Substitutions in a minibinder against a YpdA family reductase

A tryptophan on a loop, next in sequence to a tyrosine and a lysine, marks the site considered here. The target is a YpdA family putative bacillithiol disulfide reductase from the FCB group, and the binder is an 85-residue minibinder with four helices. All structures and binding outcomes below are computed, and none is measured.

Target sequence: MERKRGKQGILFRPFILSSIRPFALSSFPLSPGVPLYDIIIIGAGPAGLSAAYAARNAGLNYLVIERGCIVHTIYQFPTGMTFYSTPELISLGDVPMIVQSQKPTREEALNYYLKFVETQHLNIHTYEEVRSVTGHDGDFTIQSISQTTGEQAHRTRKVIIATGAFDQASTLNIPGEELPKVHHYFKEAHPFFNRDVLVIGGKSSAVETALSLYRAGARVTMSYRRSKFTGIKYWVFPDLENRIKEGSITALMNSTTKEIRPAEVVLHVAGQDRTIPNDFVFCMIGHEPDVQFLNSVGVQVRPEDRRPIYNPDTFETDTQGIYIIGVITAGNVSSETFIENSRMHGPKVVEHIKSLIC

Starting binder sequence: NPMVEKIKELAEELQKQMDILLLADAKEHEEAKEKAIEAQEELDEAMEEFYEEYGDDEELKQQIYEIMEPIEDPLQNFLNWQKLQ

Folding the sequences together gives this model.
Amino acid sequence: MERKRGKQGILFRPFILSSIRPFALSSFPLSPGVPLYDIIIIGAGPAGLSAAYAARNAGLNYLVIERGCIVHTIYQFPTGMTFYSTPELISLGDVPMIVQSQKPTREEALNYYLKFVETQHLNIHTYEEVRSVTGHDGDFTIQSISQTTGEQAHRTRKVIIATGAFDQASTLNIPGEELPKVHHYFKEAHPFFNRDVLVIGGKSSAVETALSLYRAGARVTMSYRRSKFTGIKYWVFPDLENRIKEGSITALMNSTTKEIRPAEVVLHVAGQDRTIPNDFVFCMIGHEPDVQFLNSVGVQVRPEDRRPIYNPDTFETDTQGIYIIGVITAGNVSSETFIENSRMHGPKVVEHIKSLIC
Amino acid sequence: NPMVEKIKELAEELQKQMDILLLADAKEHEEAKEKAIEAQEELDEAMEEFYEEYGDDEELKQQIYEIMEPIEDPLQNFLNWQKLQ
């Protein structure tokens, strides 16, 4: 059955007029041309939402700009996932998270943050990607592209970067990678029953994706550029090896993908091009902080652990007037910053910024 | 096989610590989290050692598969939660 060309689940234009909404205009400064915000927050994850909540409560003019949906990183995790955090440890402000059992599911967390934004009237532009931050402390210009209104320019005194640790999917940079059948995240296997699926990668997320797809009845081929699976937890190997031995999953080691087409994929295997039938592709080759974006706004990142350079007391980066909060502050050292403690970053950074503005 | 038995014990311990963490309240959370992560790291190390020594032993690898298969889903959920870090 031929699927109609679908958008990535985005059929509506929420907040199309949010930057110029009639009721929000009373909170913007009256100046010629472009309104001046006190704070623009880049990212609408839990840390970004905590900062927006704090800014609203402080009476500051603010805007959140998010390239995906609210709490996009949480949305990209598998359906039905259970958080090991208690509701108290991940709720924001004095707004309780209500859950069915002792711990929230992904769906309960998504509902909580959505209702938090709604009931607290947070000013958020979704599906708007920041392309550059220019200027200096007290007068930054943020260039962005909205999926609905095109190019935008926003002015602000301060910038808070609240992008998550999984904000940037790694790309292959090959023809056809942009096709709708290409996925960089795995949420569920159900839609892929009886389909030809290519999983690109050889680390834990690729292996787990392949195994889940196989169990849902997909015809799975894996492609990995090395001769052995690497950088994964060894406890998944027994399952994967059995599926490869029995022929249930086809593994093409020492292979690269050259081109993705609507009904087939061209691979380079053992020095030769091969074309195989294909309905869907999962590019499971990694996710990381957007280091290129951080560098472009003057935030230096340590190469060894990808930790941004900032003042831990104020969250200010090496670029005066630009702050960084949330799980991204730990870089690759995840044990130091969790969603549970990063939710307190918003109140702290906003209190500091308020002291500078007022 | 002593390594297989060790891995079985570590897998059982990891499942126990994940269950304790799943039931922990906010006061108990940090200690329970630390213990679950330690158990996971101990299992990872034992599994790495096993594959270095017995990676070609199909019978022993099948025993490892049987030990790990029942906990694959909860362990994956635990690891996904850690990625929110």

At the start, binder helices 2, 3 and 4 surround target Lys233, Tyr234 and Trp235 and the helix following them, while binder helices 1 and 4 meet target Tyr84. Each mutant is made from and compared with the parent sequence, meaning the best design so far. All substitutions are in the binder.

If we introduce p.Met47Ile/p.Asn77Thr, we see looser predicted binding. In helix 2, binder Met47 lies against target Tyr234, Trp235 and Pro238, whereas isoleucine reaches only Tyr234. In helix 4, threonine loses the hydrogen bond from binder Asn77 to the backbone of target Thr82. Either loss could be responsible, and neither substitution is kept.

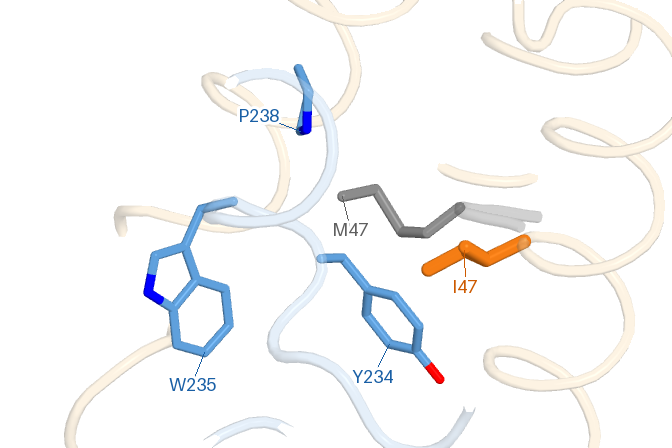
The p.Met47Ile substitution, with the old side chain in gray, the new one in orange, and target Tyr234, Trp235 and Pro238 in blue. In every panel, a dashed line is a polar contact in that particular model; only those that persist from model to model count as bonds in the text.

The p.Gln40Asp mutant is likely a wash for predicted affinity. The helix 2 glutamine only grazes target Lys233, while aspartate forms a salt bridge with it. However, binder Asp44 loses its own bridge to that lysine, so one ion pair seems merely to replace another. The parent sequence stands.

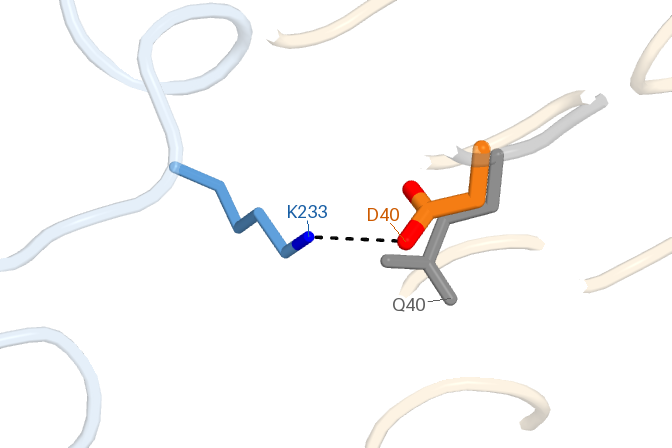
The p.Gln40Asp substitution beside target Lys233.

Against the parent sequence, p.Leu22Ala/p.Glu72Leu ties on computed affinity. Alanine in helix 1 still touches target Tyr84 and keeps the backbone hydrogen bond to target Lys103, but no longer packs against that lysine. Leucine in helix 4 removes a negative charge near target Asp239 and meets target Trp235. The effects may cancel or may both be small, and the pair is dropped.

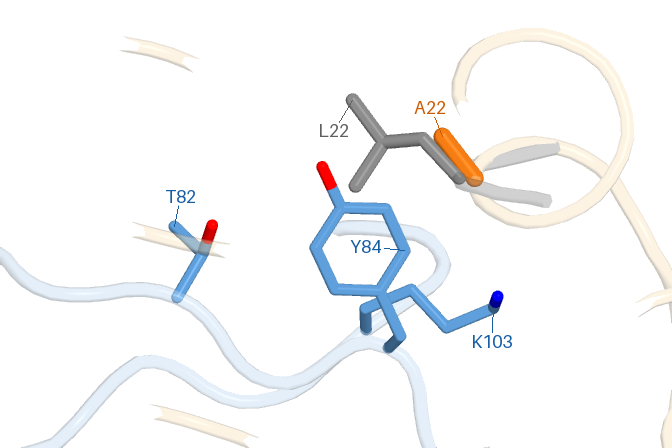
The p.Leu22Ala substitution with target Thr82, Tyr84 and Lys103.

The sequence containing p.Leu79Asp is predicted to bind more tightly. Binder Leu79 in helix 4 rests on target Trp235. Aspartate preserves that contact and adds a salt bridge to target Lys233, while binder Asp44 leaves the lysine and hydrogen-bonds to target Tyr234. Position 79 is plausibly a better place from which to pair with this positive charge. The mutant becomes the parent sequence.

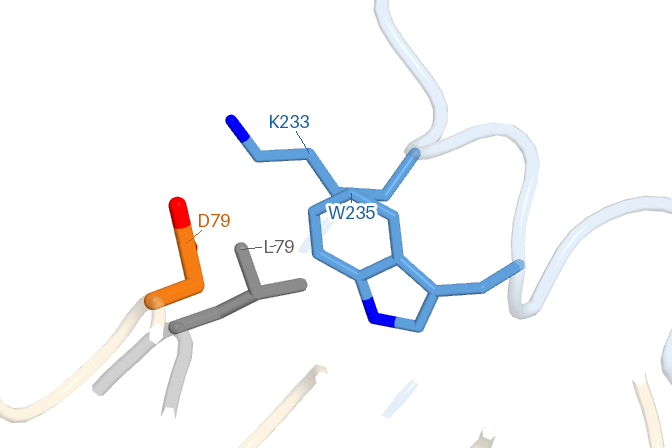
The p.Leu79Asp substitution with target Lys233 and Trp235.

Modeling suggests that, upon p.Met18Phe, the binder loses affinity. Both side chains at this helix 1 position only brush target Tyr84, so the contacts do not explain the result. Methionine stays.

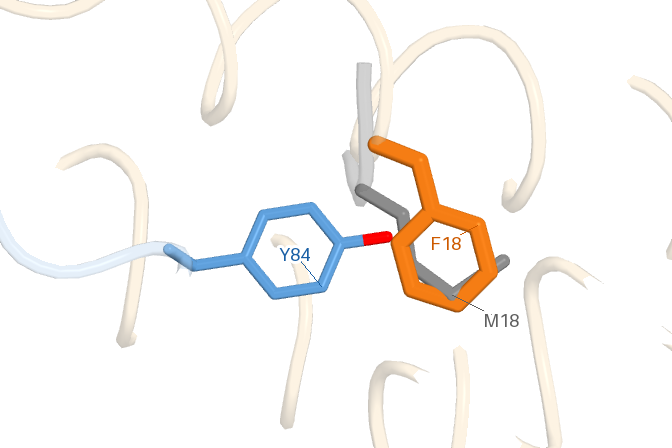
The p.Met18Phe substitution near target Tyr84.

Taken on its own, p.Leu84Met appears binding-neutral in the model. Leucine and methionine in helix 4 fit against the same hydrophobic group of target Phe77, Met81, Phe83 and Ile339, which apparently accepts either nonpolar shape. Leucine is retained.

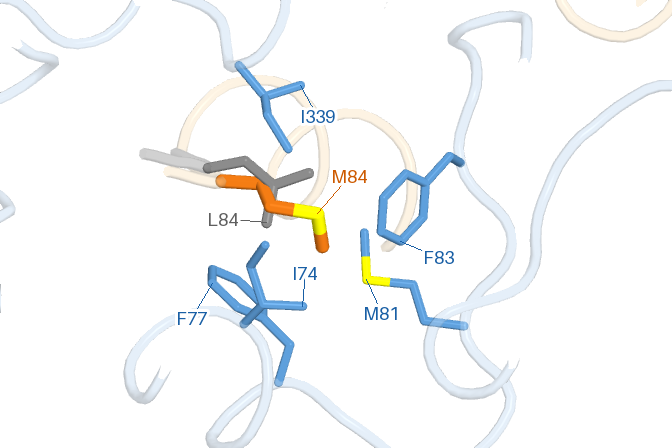
The p.Leu84Met substitution among target Phe77, Met81, Phe83 and Ile339.

If we introduce p.Phe78Asp, we see far looser predicted binding. Binder Phe78 in helix 4 packs against target Tyr84, but aspartate gives up that contact and scarcely reaches target Lys233. The binder also shifts on the target, and its Leu22 loses the backbone hydrogen bond to target Lys103. The ring probably helps seat the binder in a way a small charged group cannot. The substitution is discarded.

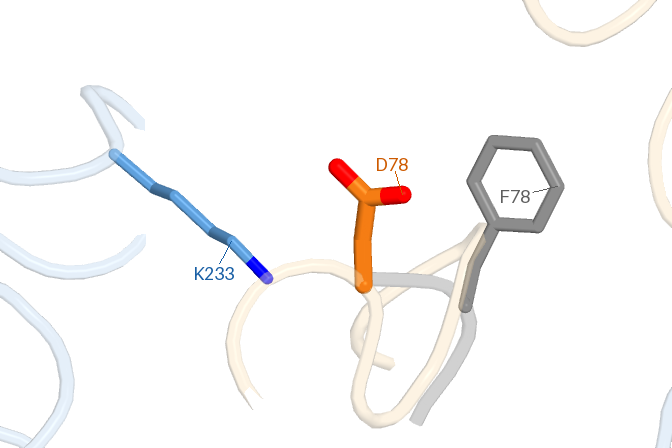
The p.Phe78Asp substitution near target Lys233, with the old binder laid onto the new pose.

The p.His29Asp mutant likely leaves predicted affinity where it is. Binder His29 in helix 2 touches target Leu89 and hydrogen-bonds to target Glu340. Aspartate instead meets target Thr86 and forms a salt bridge with target Lys103, which loses its hydrogen bond to the backbone of binder Leu22. The trade looks even, and the parent sequence is unchanged.

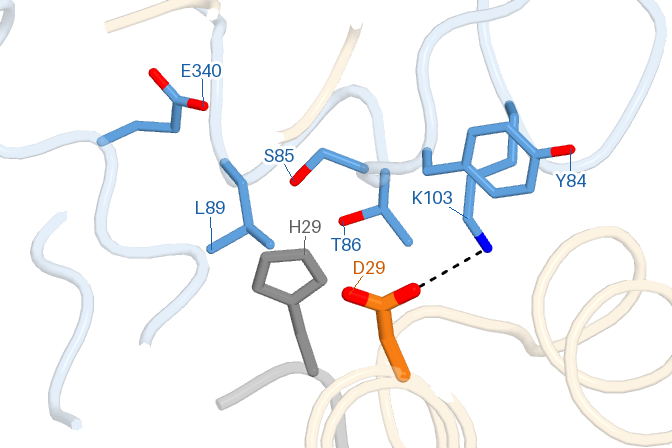
The p.His29Asp substitution with target Thr86, Leu89, Lys103 and Glu340.

Against the parent sequence, p.Tyr65Leu loses on modeled affinity. Both side chains pack from helix 3 against target Pro238 and Asp239, but only tyrosine can hydrogen-bond to target Arg243. Binder Gln76 also loses its hydrogen bond to target Trp235. Nonpolar packing alone seems insufficient on this charged surface, and tyrosine stays.

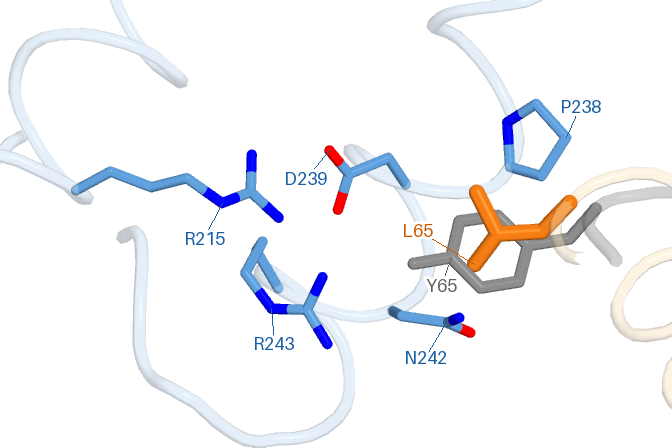
The p.Tyr65Leu substitution with target Pro238, Asp239 and Arg243.

The sequence containing p.His29Asn/p.Glu72Gln is computed to bind more tightly. Binder Asn29 exchanges the histidine's bond to target Glu340 for hydrogen bonds to target Lys103 and the backbone of target Tyr84. Binder Gln72 turns a like-charge encounter with target Asp239 into a hydrogen bond. Since Asp29 and the mutant carrying Leu72 only tie, the hydrogen bonding of neutral amides may be what matters, although neither substitution can be credited separately. Both enter the parent sequence.

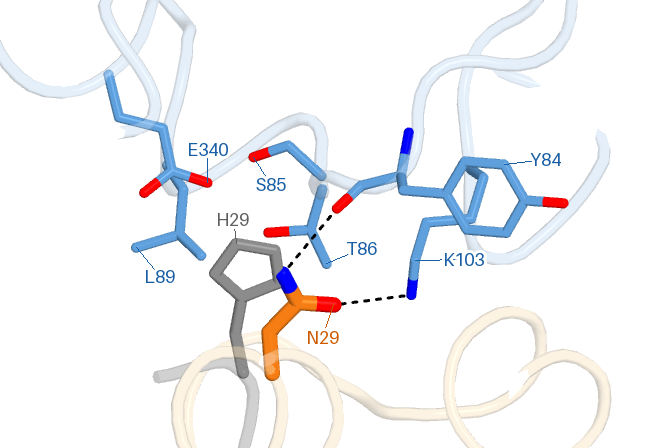
The p.His29Asn substitution with target Tyr84, Thr86, Leu89, Lys103 and Glu340.

Modeling suggests that, upon p.Lys61Ala/p.Asn80Gln, the binder retains its affinity. Alanine in helix 3 removes the salt bridge to target Glu241, while glutamine in helix 4 touches target Met81 just as asparagine does. The bridge may contribute little, unless the glutamine offsets its loss. Neither is carried forward.

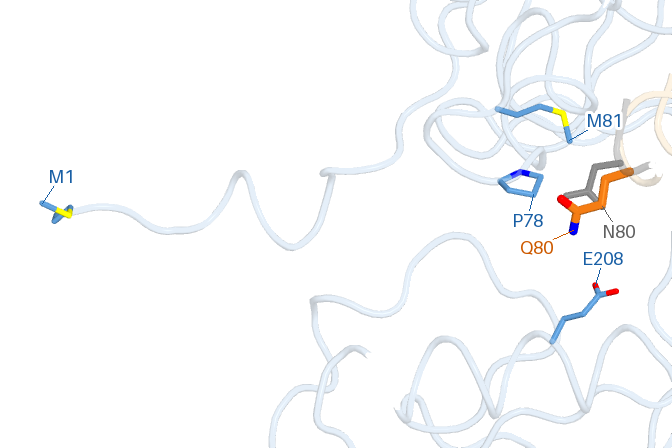
The p.Asn80Gln substitution with target Pro78, Met81 and Glu208.

Taken as a pair, p.Asp44Trp/p.Leu75Ile appears to favor binding in the model. In helix 2, tryptophan gives up the aspartate's hydrogen bond to target Tyr234 but lies against both that ring and target Trp235. In helix 4, isoleucine maintains the leucine's contact with Trp235. Broader aromatic packing is a plausible cause, though no mutant isolates it. Both substitutions join the parent sequence.

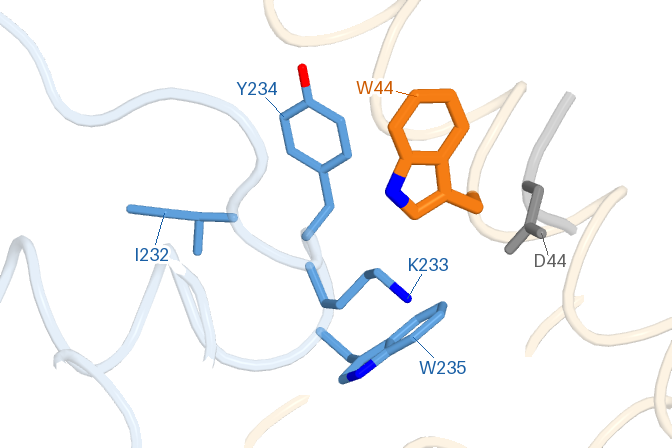
The p.Asp44Trp substitution with target Lys233, Tyr234 and Trp235.

If we introduce p.Tyr51Lys/p.Gln85Ser, we see much looser predicted binding. Binder Tyr51 in helix 2 spans target Tyr234 and Phe237, whereas lysine touches only Tyr234. At the binder's C terminus, Gln85 hydrogen-bonds to the backbone of target Glu336, Phe338 and Ile339, and serine seems too short to do so. Both losses may contribute, and the pair is rejected.

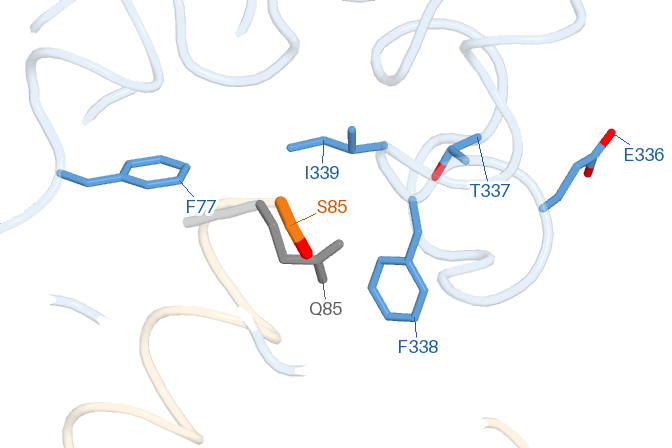
The p.Gln85Ser substitution with target Glu336, Thr337, Phe338 and Ile339.

The p.Tyr65Arg mutant is likely a large setback for predicted affinity. Arginine gains a salt bridge to target Asp239, but loses the tyrosine's packing against target Pro238 and its hydrogen bond to target Arg243. It also brings positive charge close to target Arg215 and Arg243. Repulsion probably compounds the loss of the tyrosine, which also appears costly in the leucine mutant. The parent sequence stands.

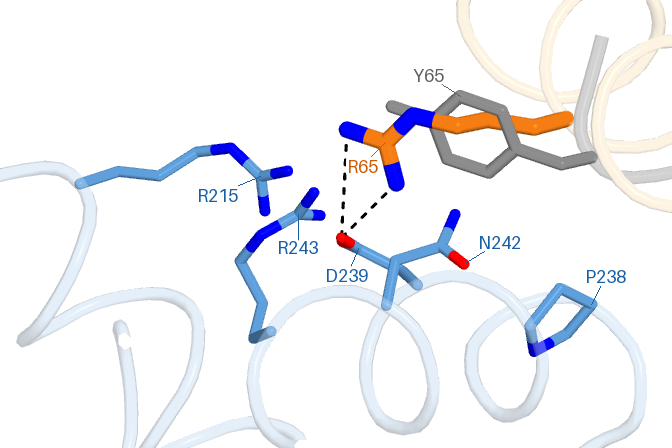
The p.Tyr65Arg substitution with target Arg215, Pro238, Asp239 and Arg243.

Against the parent sequence, p.Tyr51Val loses on computed affinity. Like lysine at this position, valine keeps contact with target Tyr234 but misses target Phe237. This suggests that a large ring is needed to span the aromatic pair, and valine is not adopted.

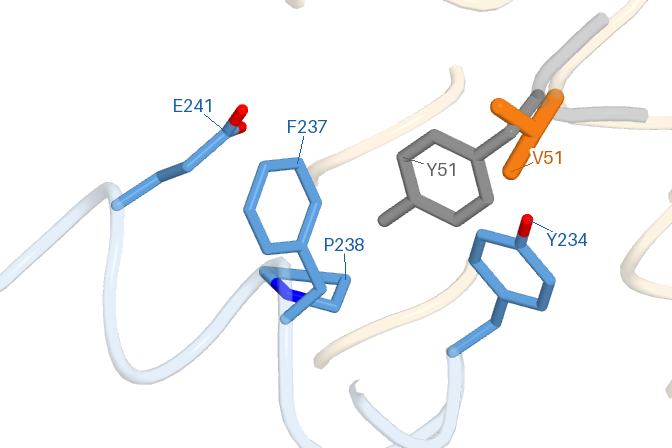
The p.Tyr51Val substitution with target Tyr234, Phe237 and Pro238.

The best design overall carries p.His29Asn/p.Asp44Trp/p.Glu72Gln/p.Leu75Ile/p.Leu79Asp. It is predicted to bind far better than the starting design, and its interface is modeled with confidence.

Final binder sequence: NPMVEKIKELAEELQKQMDILLLADAKENEEAKEKAIEAQEELWEAMEEFYEEYGDDEELKQQIYEIMEPIQDPIQNFDNWQKLQ

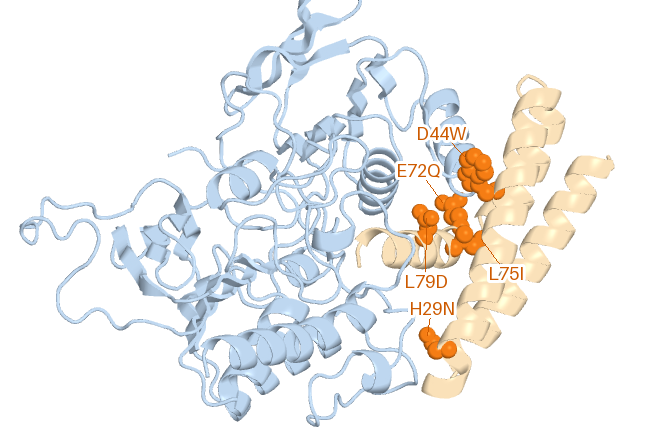
The whole final complex, with the target in pale blue, the binder in pale orange and the side chains that differ from the start as orange spheres.

The predictions favor a binder that meets the target's aromatic rings with its own: Phe78 against target Tyr84, and Tyr51 across target Tyr234 and Phe237. Around target Trp235, they favor Trp44 together with Ile75. Among polar contacts, they favor an acid at binder position 79 for target Lys233 and tyrosine at 65 for target Arg243. They jointly favor neutral amides at 29 and 72, facing target Lys103 and Asp239 respectively. Binder Met18 is best retained, as perhaps is Gln85, while position 84 accepts leucine or methionine.

The predictions disfavor replacing the binder's rings at 51, 65 and 78 with smaller or charged side chains, including a positive charge at 65 beside the target's arginines. They also disfavor combining Ile47 with Thr77. A new salt bridge is not expected to be enough on its own, since its value appears to depend on the contacts it displaces and the charges around it.